The chemical problem at this site on osmotically-inducible protein Y from Pseudoxanthomonas helianthi is that its nonpolar side chains are scattered among acids, lysines and small hydroxyl residues, along a helix and the loop leading into it. An antibody has to bury enough greasy surface to hold on, while giving the polar groups either a partner or continued access to water.

The target sequence: MPQKDSEQPLDDSMITTKVKAEMLAAKDVPGTKIEVKTVNGVVSLTGDVRSQAEADRAAEVARKVKGVANVDASGLKVVPDAGEMPKK

The starting antibody Fv: VH: EVQLQQSGAELVKPGASVKLSCKASGYTFLVSIIYWVKQRPGQGPEWIGEIIPIDDHTKFNEKFKSKATLTVDKSSSTAYIQLSSLTSEDSAVYYCSSGAVTDDTDFAFYYWGQGTTLTVSS VL: DVVMTQTPKFLLVSAGDRVTITCKASQSVRDYLAWYQQKPGQSPKLLIYYASNRATGVPDRFTGSGYGTDFTFTISAVQAEDLAVYFCQQLMYLPLTFGGGTKLEIK

A model of the two together, with the target as the first chain:
């Protein structure tokens, strides 16, 4: 049996592309390092970010895209060694 | 200006494989969706599948899933379709197409390549 | 698969005539329907998306309407340059499917 497919595949593909476009445009989000998948308007974000602030910004960028029903950012991992040095 | 430039006509023997290309320019390739369409003479087009260049995700028409492989080369902004185990039924014009994904005109199948004619003949 | 039944298959009309082409989907596709023009020897060109929205640069004489299963494409006053094959396409369900086309000729 094939796995359940999206019930709105055109919308989901366009949402994925729009979210990626917005992340590439955002200054404080590592858009090229975040994978985006959309199923029935639910956007799942996975990948490495440098801080929780970057993760929160990525989720916020995704929520603002037209057609997004929900954002699952639980797949974003904070990896400080992405060029960030501990400070203070 | 957005342009999708497809590779030239191919004449191949049954049983062979062929790889067709679609080079994008005038648009940000990574934030696009590339569609592939087959059209035989006198028939309506058939959707083969799509690929999203930034993460290589694909979706296929099940009819073509064992026939076609979709790939991209991000550094050259080029999408590819490889067709395997060719038969005369694969003789057609193959189009790439891309969606506009920004602002007020975003929709699938907005930009089209000029098509590549594939002829499978003994 | 969603079958798109397009009628008529062929039209021969005079310049200035009103043309009506219909597509019927085998199940509801809501407004996820597009119309394309394909002139001889050319690739398809998007005319109408989401059933009724004209793509950029498409003249006002081209209109689309419908929702669910029954869709209509109209050219209000045909011009000689409109000689083409016209296709509908549903984009609600995979696989995405096209109508068989309508060949429009102008005498």
């Amino acid at each position: 049996m094939p796995q359940k497919d999206s019930e709105q595949p055109l919308d989901d593909s366009m949402i994925t592309t729009k979210v990626k476009a917005e992340m590439l445009a955002a200054k404080d989000v590592p858009g090229t390092k975040i994978e985006v998948k959309t199923v029935n308007g639910v956007v799942s974000l996975t990948g490495d970010v440098r801080s929780q602030a970057e993760a929160d910004r990525a989720a916020e960028v995704a929520r603002k895209v037209k057609g997004v029903a929900n954002v699952d950012a639980s797949g974003l991992k904070v990896v400080p060694d992405a060029g960030e040095m501990p400070k203070k | 200006e957005v342009q999708l430039q497809q590779s030239g006509a191919e004449l191949v023997k049954p049983g062979a494989s062929v790889k067709l290309s679609c080079k994008a320019s005038g648009y940000t390739f990574l934030v696009s969706i590339i569609y592939w369409v087959k059209q035989r003479p006198g028939q309506g087009p058939e959707w083969i599948g799509e690929i999203i260049p930034i993460d290589d995700h694909t979706k296929f028409n099940e009819k073509f899933k064992s026939k076609a492989t979709l790939t991209v080369d991000k550094s050259s902004s080029t999408a590819y379709i490889q067709l395997s185990s060719l038969t005369s039924e694969d003789s057609a014009v193959y189009y790439c197409s891309s969606g506009a994904v920004t602002d007020d005109t975003d929709f699938a199948f907005y930009y089209w390549g000029q098509g590549t004619t594939l002829t499978v003949s003994s | 698969d969603v079958v798109m039944t397009q009628t008529p298959k062929f039209l021969l009309v005079s310049a200035g005539d009103r043309v009506t082409i219909t597509c019927k989907a085998s199940q509801s596709v809501r407004d996820y329907l597009a119309w394309y023009q394909q002139k001889p020897g050319q690739s398809p060109k998007l005319l109408i998306y989401y059933a009724s929205n004209r793509a950029t640069g498409v003249p006002d004489r081209f209109t689309g309407s419908g929702y669910g299963t029954d869709f209509t494409f109209t050219i209000s006053a045909v011009q000689a340059e409109d000689l083409a094959v016209y296709f509908c396409q549903q984009l609600m369900y995979l696989p995405l499917t096209f109508g068989g086309g309508t060949k429009l000729e102008i005498k």

Every structure and effect here comes from a computed prediction, not from an assay. Numbering runs sequentially along each chain rather than by an antibody scheme. Antibody residues are labelled heavy or light, and each step is compared with the reference, meaning the best design up to that point.

Step 1 is heavy I33A, in CDR-H1, and the predicted effect is negative. Neither the starting antibody nor this variant settles into a reliable position on the target, so there are no contacts to compare. Cutting isoleucine back to a methyl group removes nonpolar surface, which may be the cost, but that is only a guess from chemistry. The starting design remains the reference.

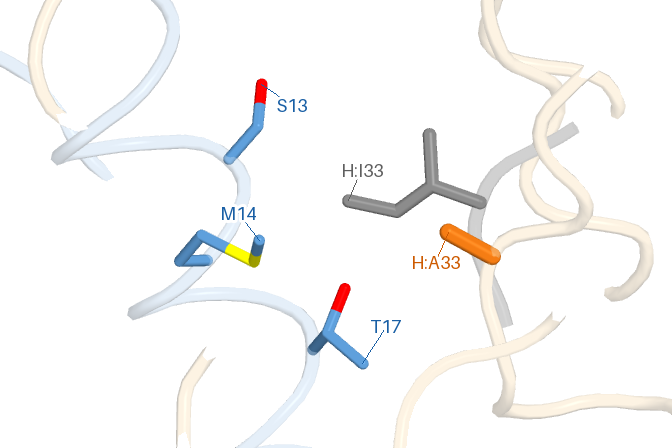
Heavy I33A is shown with target Ser13, Met14 and Thr17, with the old side chain in gray, the new one in orange and the target residues in blue. Throughout, dashed lines are the polar contacts of just the one model drawn; the text follows the consensus of the predictions, so the two can differ.

Step 2, light L96Y in CDR-L3, is predicted to bind far more tightly. With leucine here the complex has no dependable arrangement. With tyrosine it has one: light Tyr96 lies against target Pro9 and Leu10 and forms a hydrogen bond to the Leu10 backbone. Tyrosine plausibly suits this spot because it does two jobs, offering a flat ring to nonpolar side chains and a hydroxyl to the main chain near the start of a helix, where backbone groups often lack partners. This variant becomes the reference.

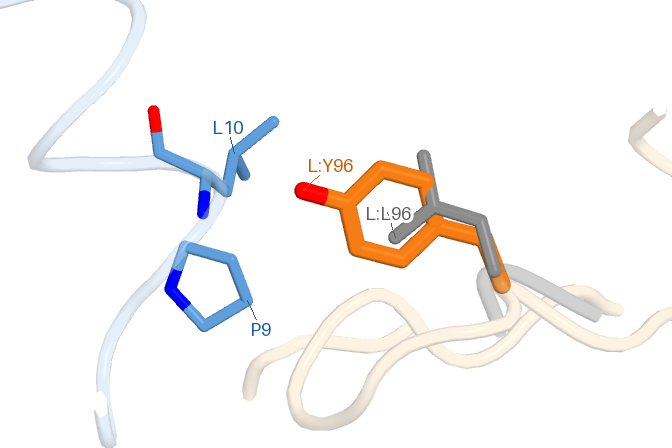
Light L96Y is shown beside target Pro9 and Leu10.

Step 3 makes the change light Y96I, and predicted affinity falls sharply. The contacts of light Tyr96 with target Pro9 and Leu10, including the backbone hydrogen bond, give way to a complex that cannot be placed with confidence. Isoleucine and leucine both leave it in that state, which suggests that being hydrophobic is not enough here. The ring, the hydroxyl or both seem to matter, and the tyrosine stays.

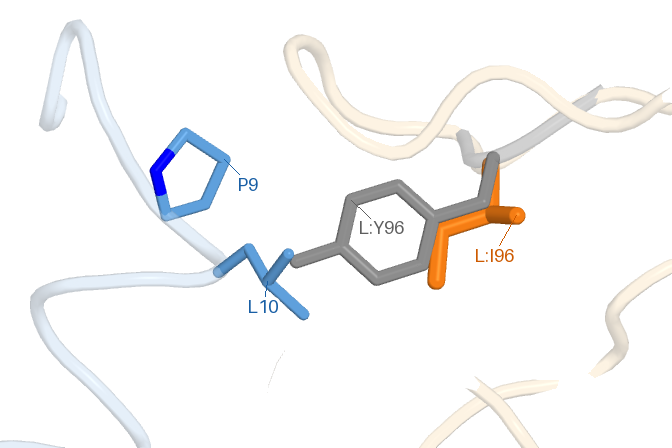
Light Y96I is laid onto the earlier design's pose, next to target Pro9 and Leu10.

In step 4, light L94G is predicted to be very damaging. In the reference, light Leu94 of CDR-L3 rests against target Pro9, while the glycine variant has no reliable binding geometry. Glycine removes the side chain covering the proline and also gives the loop more freedom to move. Either could account for the loss, and the change is dropped.

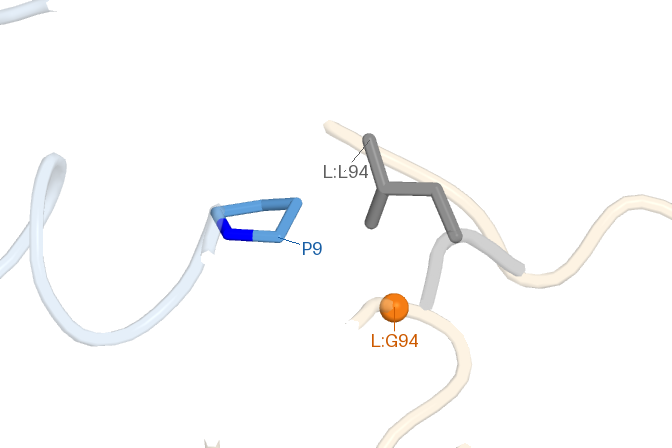
Light L94G is shown with target Pro9.

Step 5 is heavy Y35K, in CDR-H1, and predicted binding is greatly reduced. Heavy Tyr35 only grazes target Leu10, yet with lysine the antibody loses its defined position. So slight a contact does not explain so large an effect. The tyrosine may support the neighbouring loops, or a charged amine may be costly so near a nonpolar patch. The reference keeps its tyrosine.

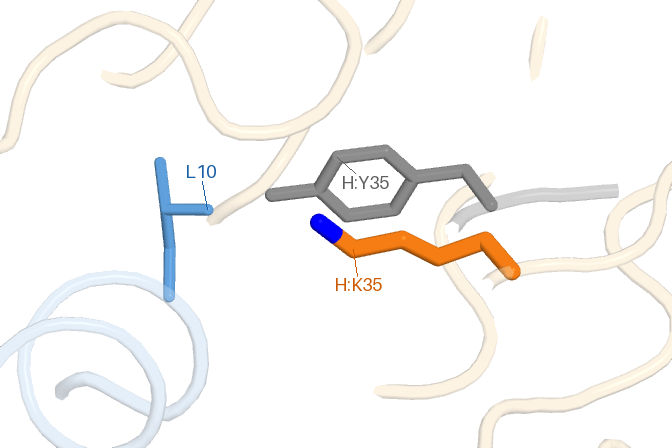
Heavy Y35K is shown near target Leu10.

Step 6 combines heavy T105S/light M92G, and the predicted effect is positive. Heavy position 105, in CDR-H3, has no consistent contact with the target as either threonine or serine. In CDR-L3, light Met92 brushes target Glu7 and Pro9, and the glycine brushes those two and Gln8. The clearer gains lie elsewhere: heavy Ile54 meets target Ala21, light Tyr50 meets target Leu10, and light Arg30 hydrogen bonds to the backbone of target Glu7. Removing the methionine may let the surrounding loops settle closer, although the two changes are not tested apart and neither can take the credit. Both go into the new reference.

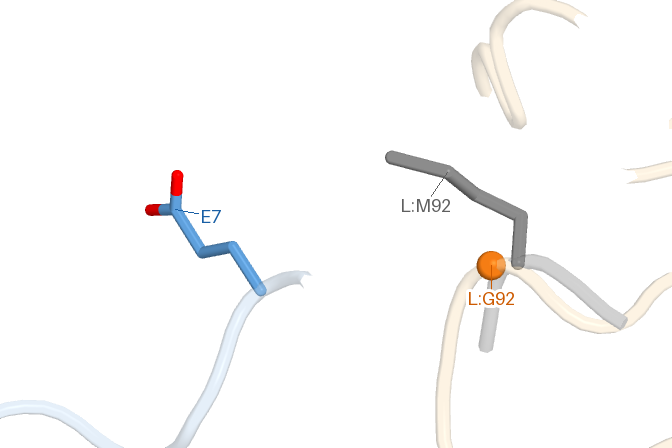
Light M92G is shown with target Glu7.

With light L94I, step 7, the antibody is predicted to bind much more weakly. Isoleucine sits against target Pro9 just as leucine does, but light Tyr50 loses its contact with target Leu10, and light Tyr93 loses its contact with target Glu7. The two side chains are isomers, so shape is the likely issue: isoleucine branches next to the backbone and may shift the loop in this setting. Leucine is retained.

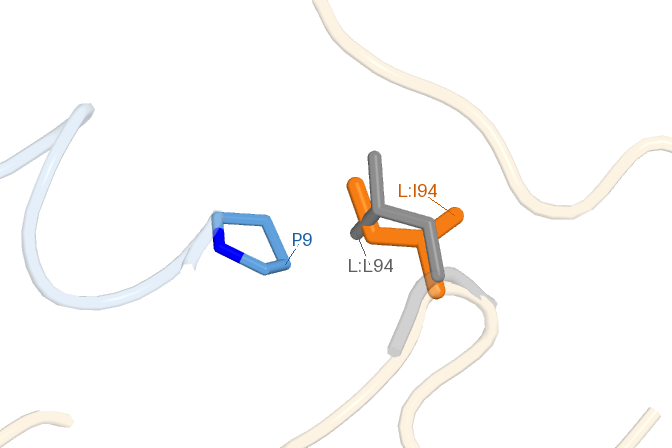
Light L94I is shown against target Pro9.

Step 8 tries light G92Y, with a strongly negative predicted effect. For all its size, the tyrosine only skims target Glu7 and Pro9. Heavy Lys59 gains a hydrogen bond to the backbone of target Pro9, but light Arg30 and light Tyr93 lose their hold on target Glu7, and light Tyr50 comes away from target Leu10. A bulky ring here appears to disturb its neighbours while adding little of its own, so the glycine stays.

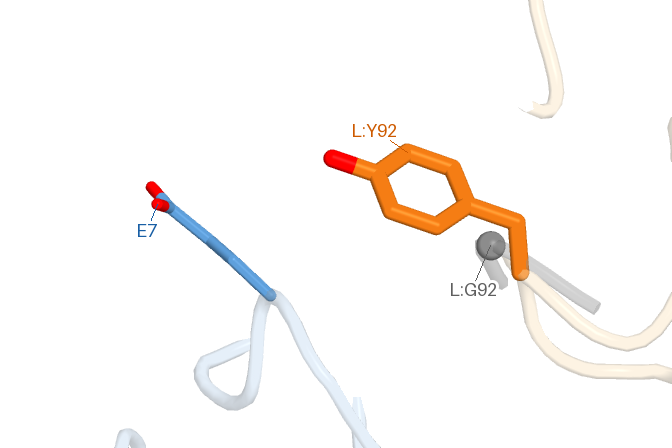
Light G92Y is shown beside target Glu7.

Step 9 is light G92R/Y96F, and predicted affinity falls. Where glycine made only glancing contact, light Arg92 forms a salt bridge with target Glu7 and a hydrogen bond to its backbone. Light Phe96 covers target Pro9 and Leu10 but, lacking a hydroxyl, cannot keep the tyrosine's backbone hydrogen bond. Around them, target Leu10 gains heavy Ala108 and loses light Tyr32, heavy Val101 leaves target Lys18, and light Arg30 gives up its bond to target Glu7.

A new salt bridge therefore does not guarantee a net gain. The complex does stay defined with phenylalanine, hinting that the ring supplies part of what tyrosine offers, but the penalty cannot be divided between the two changes. Neither is kept.

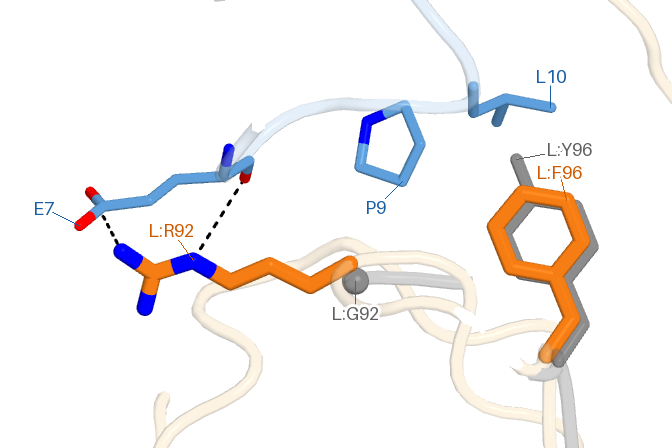
Light G92R/Y96F is shown with target Glu7, Pro9 and Leu10.

Heavy I52F, step 10, is predicted to be severely damaging. Heavy Ile52 of CDR-H2 fits against target Ser13, Thr16 and Thr17 on one face of the helix, and with phenylalanine no trustworthy arrangement emerges. Those short side chains presumably bring the antibody close to the helix, leaving room for a compact aliphatic group but little for a rigid ring. The reference is unchanged.

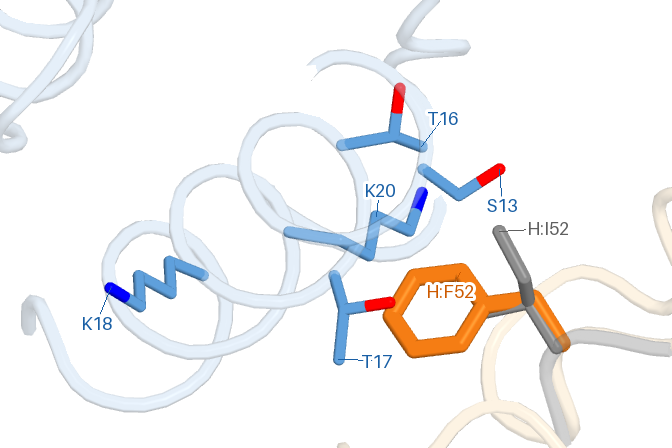
Heavy I52F is laid onto the earlier design's pose, with target Ser13, Thr16, Thr17, Lys18 and Lys20.

Step 11 is heavy I33S, and predicted binding is much reduced. In the current reference, heavy Ile33 presses against target Ser13 and Met14, whereas the serine variant cannot be positioned reliably. Serine is small and polar, a poor substitute for hydrocarbon next to a methionine. Together with the alanine of step 1, this suggests that the position needs nonpolar bulk, and isoleucine is kept.

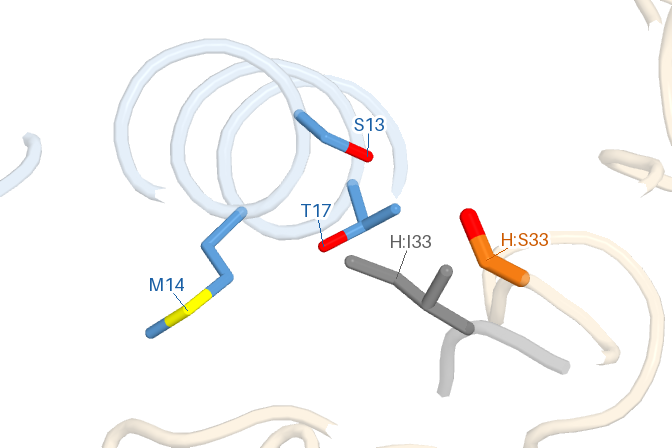
Heavy I33S is shown with target Ser13, Met14 and Thr17.

Step 12 introduces heavy V31L in CDR-H1, and predicted affinity rises. Heavy Val31 sits against target Ala21, while the longer leucine makes only light contact with target Thr17 and Ala21. Its own contacts thus do not explain the gain. Nearby, however, heavy Ile54 now reaches target Thr17, so the benefit may come from a small adjustment in how the heavy chain loops lie along the helix. This variant takes over as the reference.

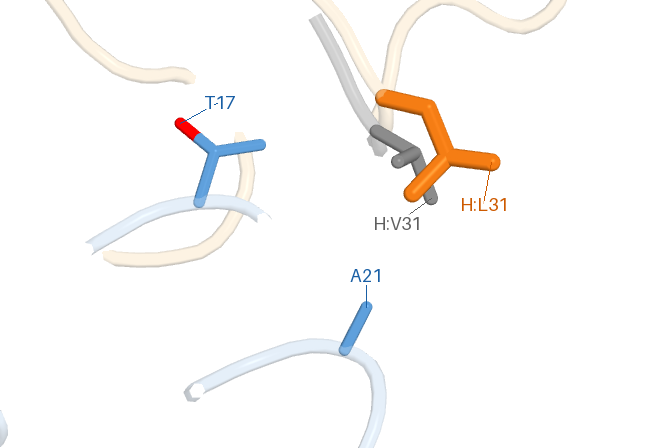
Heavy V31L is shown near target Thr17 and Ala21.

In step 13, light L91Q is predicted to be tolerated, with about the same result as the reference. Both leucine and glutamine at this CDR-L3 position lie against target Leu10, which exchanges one CDR-H3 neighbour, heavy Phe107, for another, heavy Ala108. The methylene groups of glutamine can probably provide much of the contact that leucine does. With no advantage, the change is not carried forward.

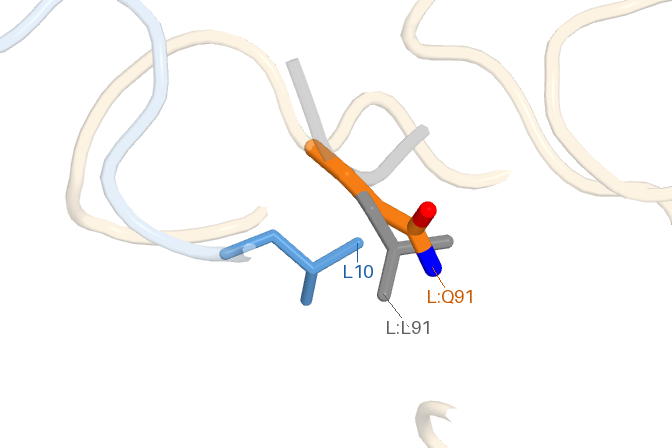
Light L91Q is shown against target Leu10.

Step 14 pairs heavy I52Y/light L94A, and the variant is predicted to bind far more weakly. Before the changes, heavy Ile52 contacts target Ser13, Thr16 and Thr17, and light Leu94 covers target Pro9. Afterwards the complex is no longer well defined. One change puts a ring where phenylalanine fared badly, and the other shortens a side chain whose removal also fared badly. Either could be responsible, and both are discarded.

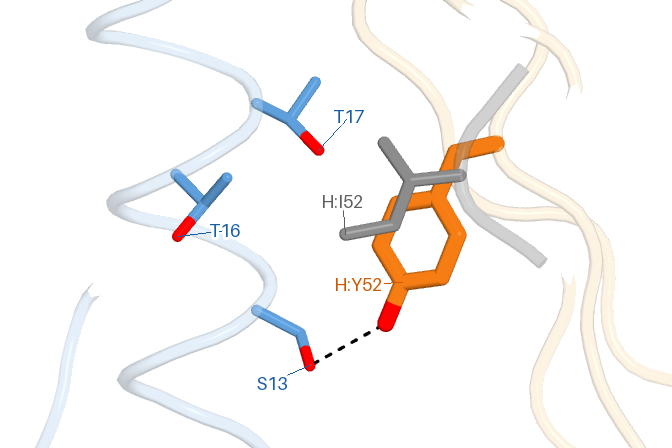
Heavy I52Y is shown with target Ser13, Thr16 and Thr17.

Step 15, light Y93H/L94I, leaves predicted binding essentially unchanged. Light Tyr93 lies against target Glu7, whereas the histidine only brushes target Pro9, and light Ile94 maintains the leucine's contact with that proline. Compare step 7, where light L94I alone carries a large predicted penalty. The histidine may compensate for it, but the reference has also acquired heavy V31L since then, so the cause is not isolated. The cost of isoleucine here evidently depends on its surroundings. The reference stays as it is.

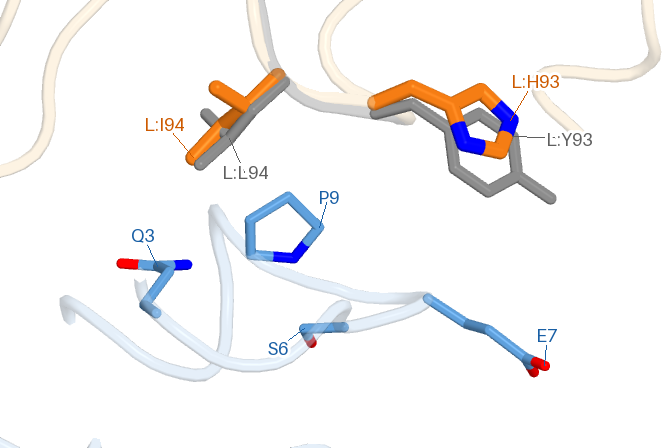
Light Y93H/L94I is shown with target Gln3, Ser6, Glu7 and Pro9.

For step 16, heavy I33R/light L94I, the predicted effect is strongly negative. The reference has heavy Ile33 on target Ser13 and Met14 and light Leu94 on target Pro9, while the variant finds no dependable placement. A long, charged arginine seems ill suited to a close nonpolar contact, in keeping with the other replacements of heavy Ile33. Still, light L94I has its own mixed history and may contribute. Neither change is adopted.

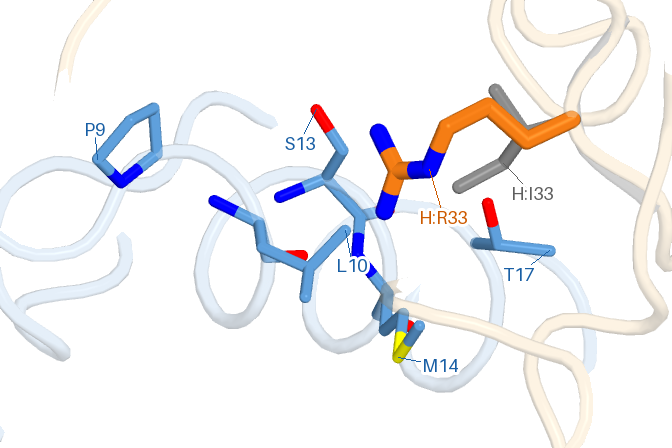
Heavy I33R is laid onto the earlier design's pose, among target Pro9, Leu10, Ser13, Met14 and Thr17.

Step 17 is heavy I52M/light Y96R, and predicted affinity falls steeply. The contacts of heavy Ile52 with target Ser13, Thr16 and Thr17, and of light Tyr96 with target Pro9 and the Leu10 backbone, give way to an uncertain complex. Methionine is nonpolar but longer and more flexible than isoleucine, and arginine can donate hydrogen bonds but trades the aromatic ring for a charge. Losing the tyrosine is enough for a large predicted loss in step 3, so this pair says little about methionine alone. Both changes are dropped.

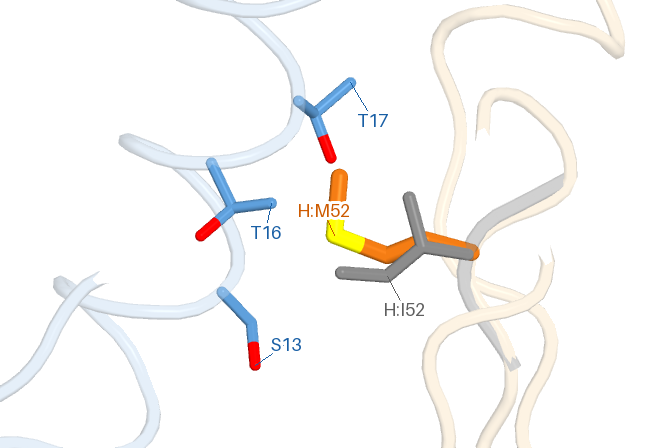
Heavy I52M is laid onto the earlier design's pose, beside target Ser13, Thr16 and Thr17.

The best design overall is the one from step 12, which carries heavy V31L/T105S and light M92G/L96Y. Its predicted binding is greatly improved over the start, although the modelled interface is only moderately confident.

Its sequence: VH: EVQLQQSGAELVKPGASVKLSCKASGYTFLLSIIYWVKQRPGQGPEWIGEIIPIDDHTKFNEKFKSKATLTVDKSSSTAYIQLSSLTSEDSAVYYCSSGAVTDDSDFAFYYWGQGTTLTVSS VL: DVVMTQTPKFLLVSAGDRVTITCKASQSVRDYLAWYQQKPGQSPKLLIYYASNRATGVPDRFTGSGYGTDFTFTISAVQAEDLAVYFCQQLGYLPYTFGGGTKLEIK

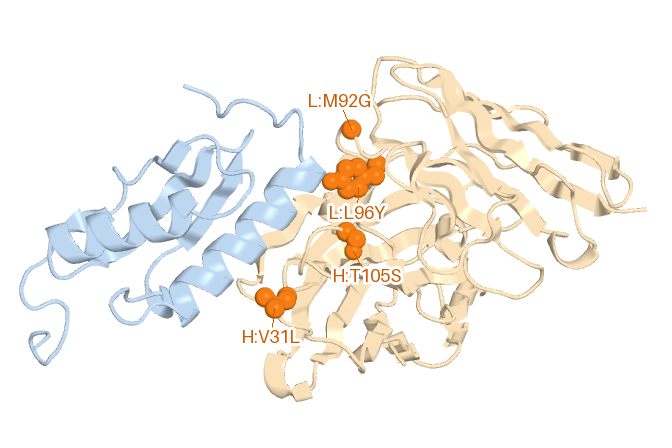
The whole final complex is shown with the target in pale blue, the antibody in pale orange and the side chains that differ from the start as orange spheres.

What the predictions favor against this target is, first, an aromatic and aliphatic enclosure around its Pro9 and Leu10. Light Tyr96 is the best supported choice, with a ring on the proline and a hydrogen bond to the leucine's backbone. Light Leu94 also covers the proline, while light Tyr32, light Tyr50, light Leu91 and heavy Phe107 surround the leucine. Glutamine is tolerated at light 91, and glycine is favored over tyrosine at light 92.

Further along the helix, the predictions favor branched aliphatic side chains: heavy Ile33 on target Ser13 and Met14, and heavy Ile52 on target Ser13, Thr16 and Thr17, with leucine preferred to valine at heavy 31. Heavy Val101 and heavy Ile54 extend that surface from target Met14 to Leu24. Polar contacts complete the model, though no step tests them directly: heavy Glu50 and heavy Lys59 bond to target Ser13, light Tyr32 to target Asp11 and light Arg30 to the backbone of target Glu7, and heavy Asp104 forms a salt bridge with target Lys66.

The predictions argue against aliphatic residues at light 96, glycine at light 94, small side chains at heavy 33, an aromatic ring at heavy 52 and lysine at heavy 35. Even isoleucine for leucine at light 94 is a risk, so judge each change by what happens to its neighbours' contacts as well as its own.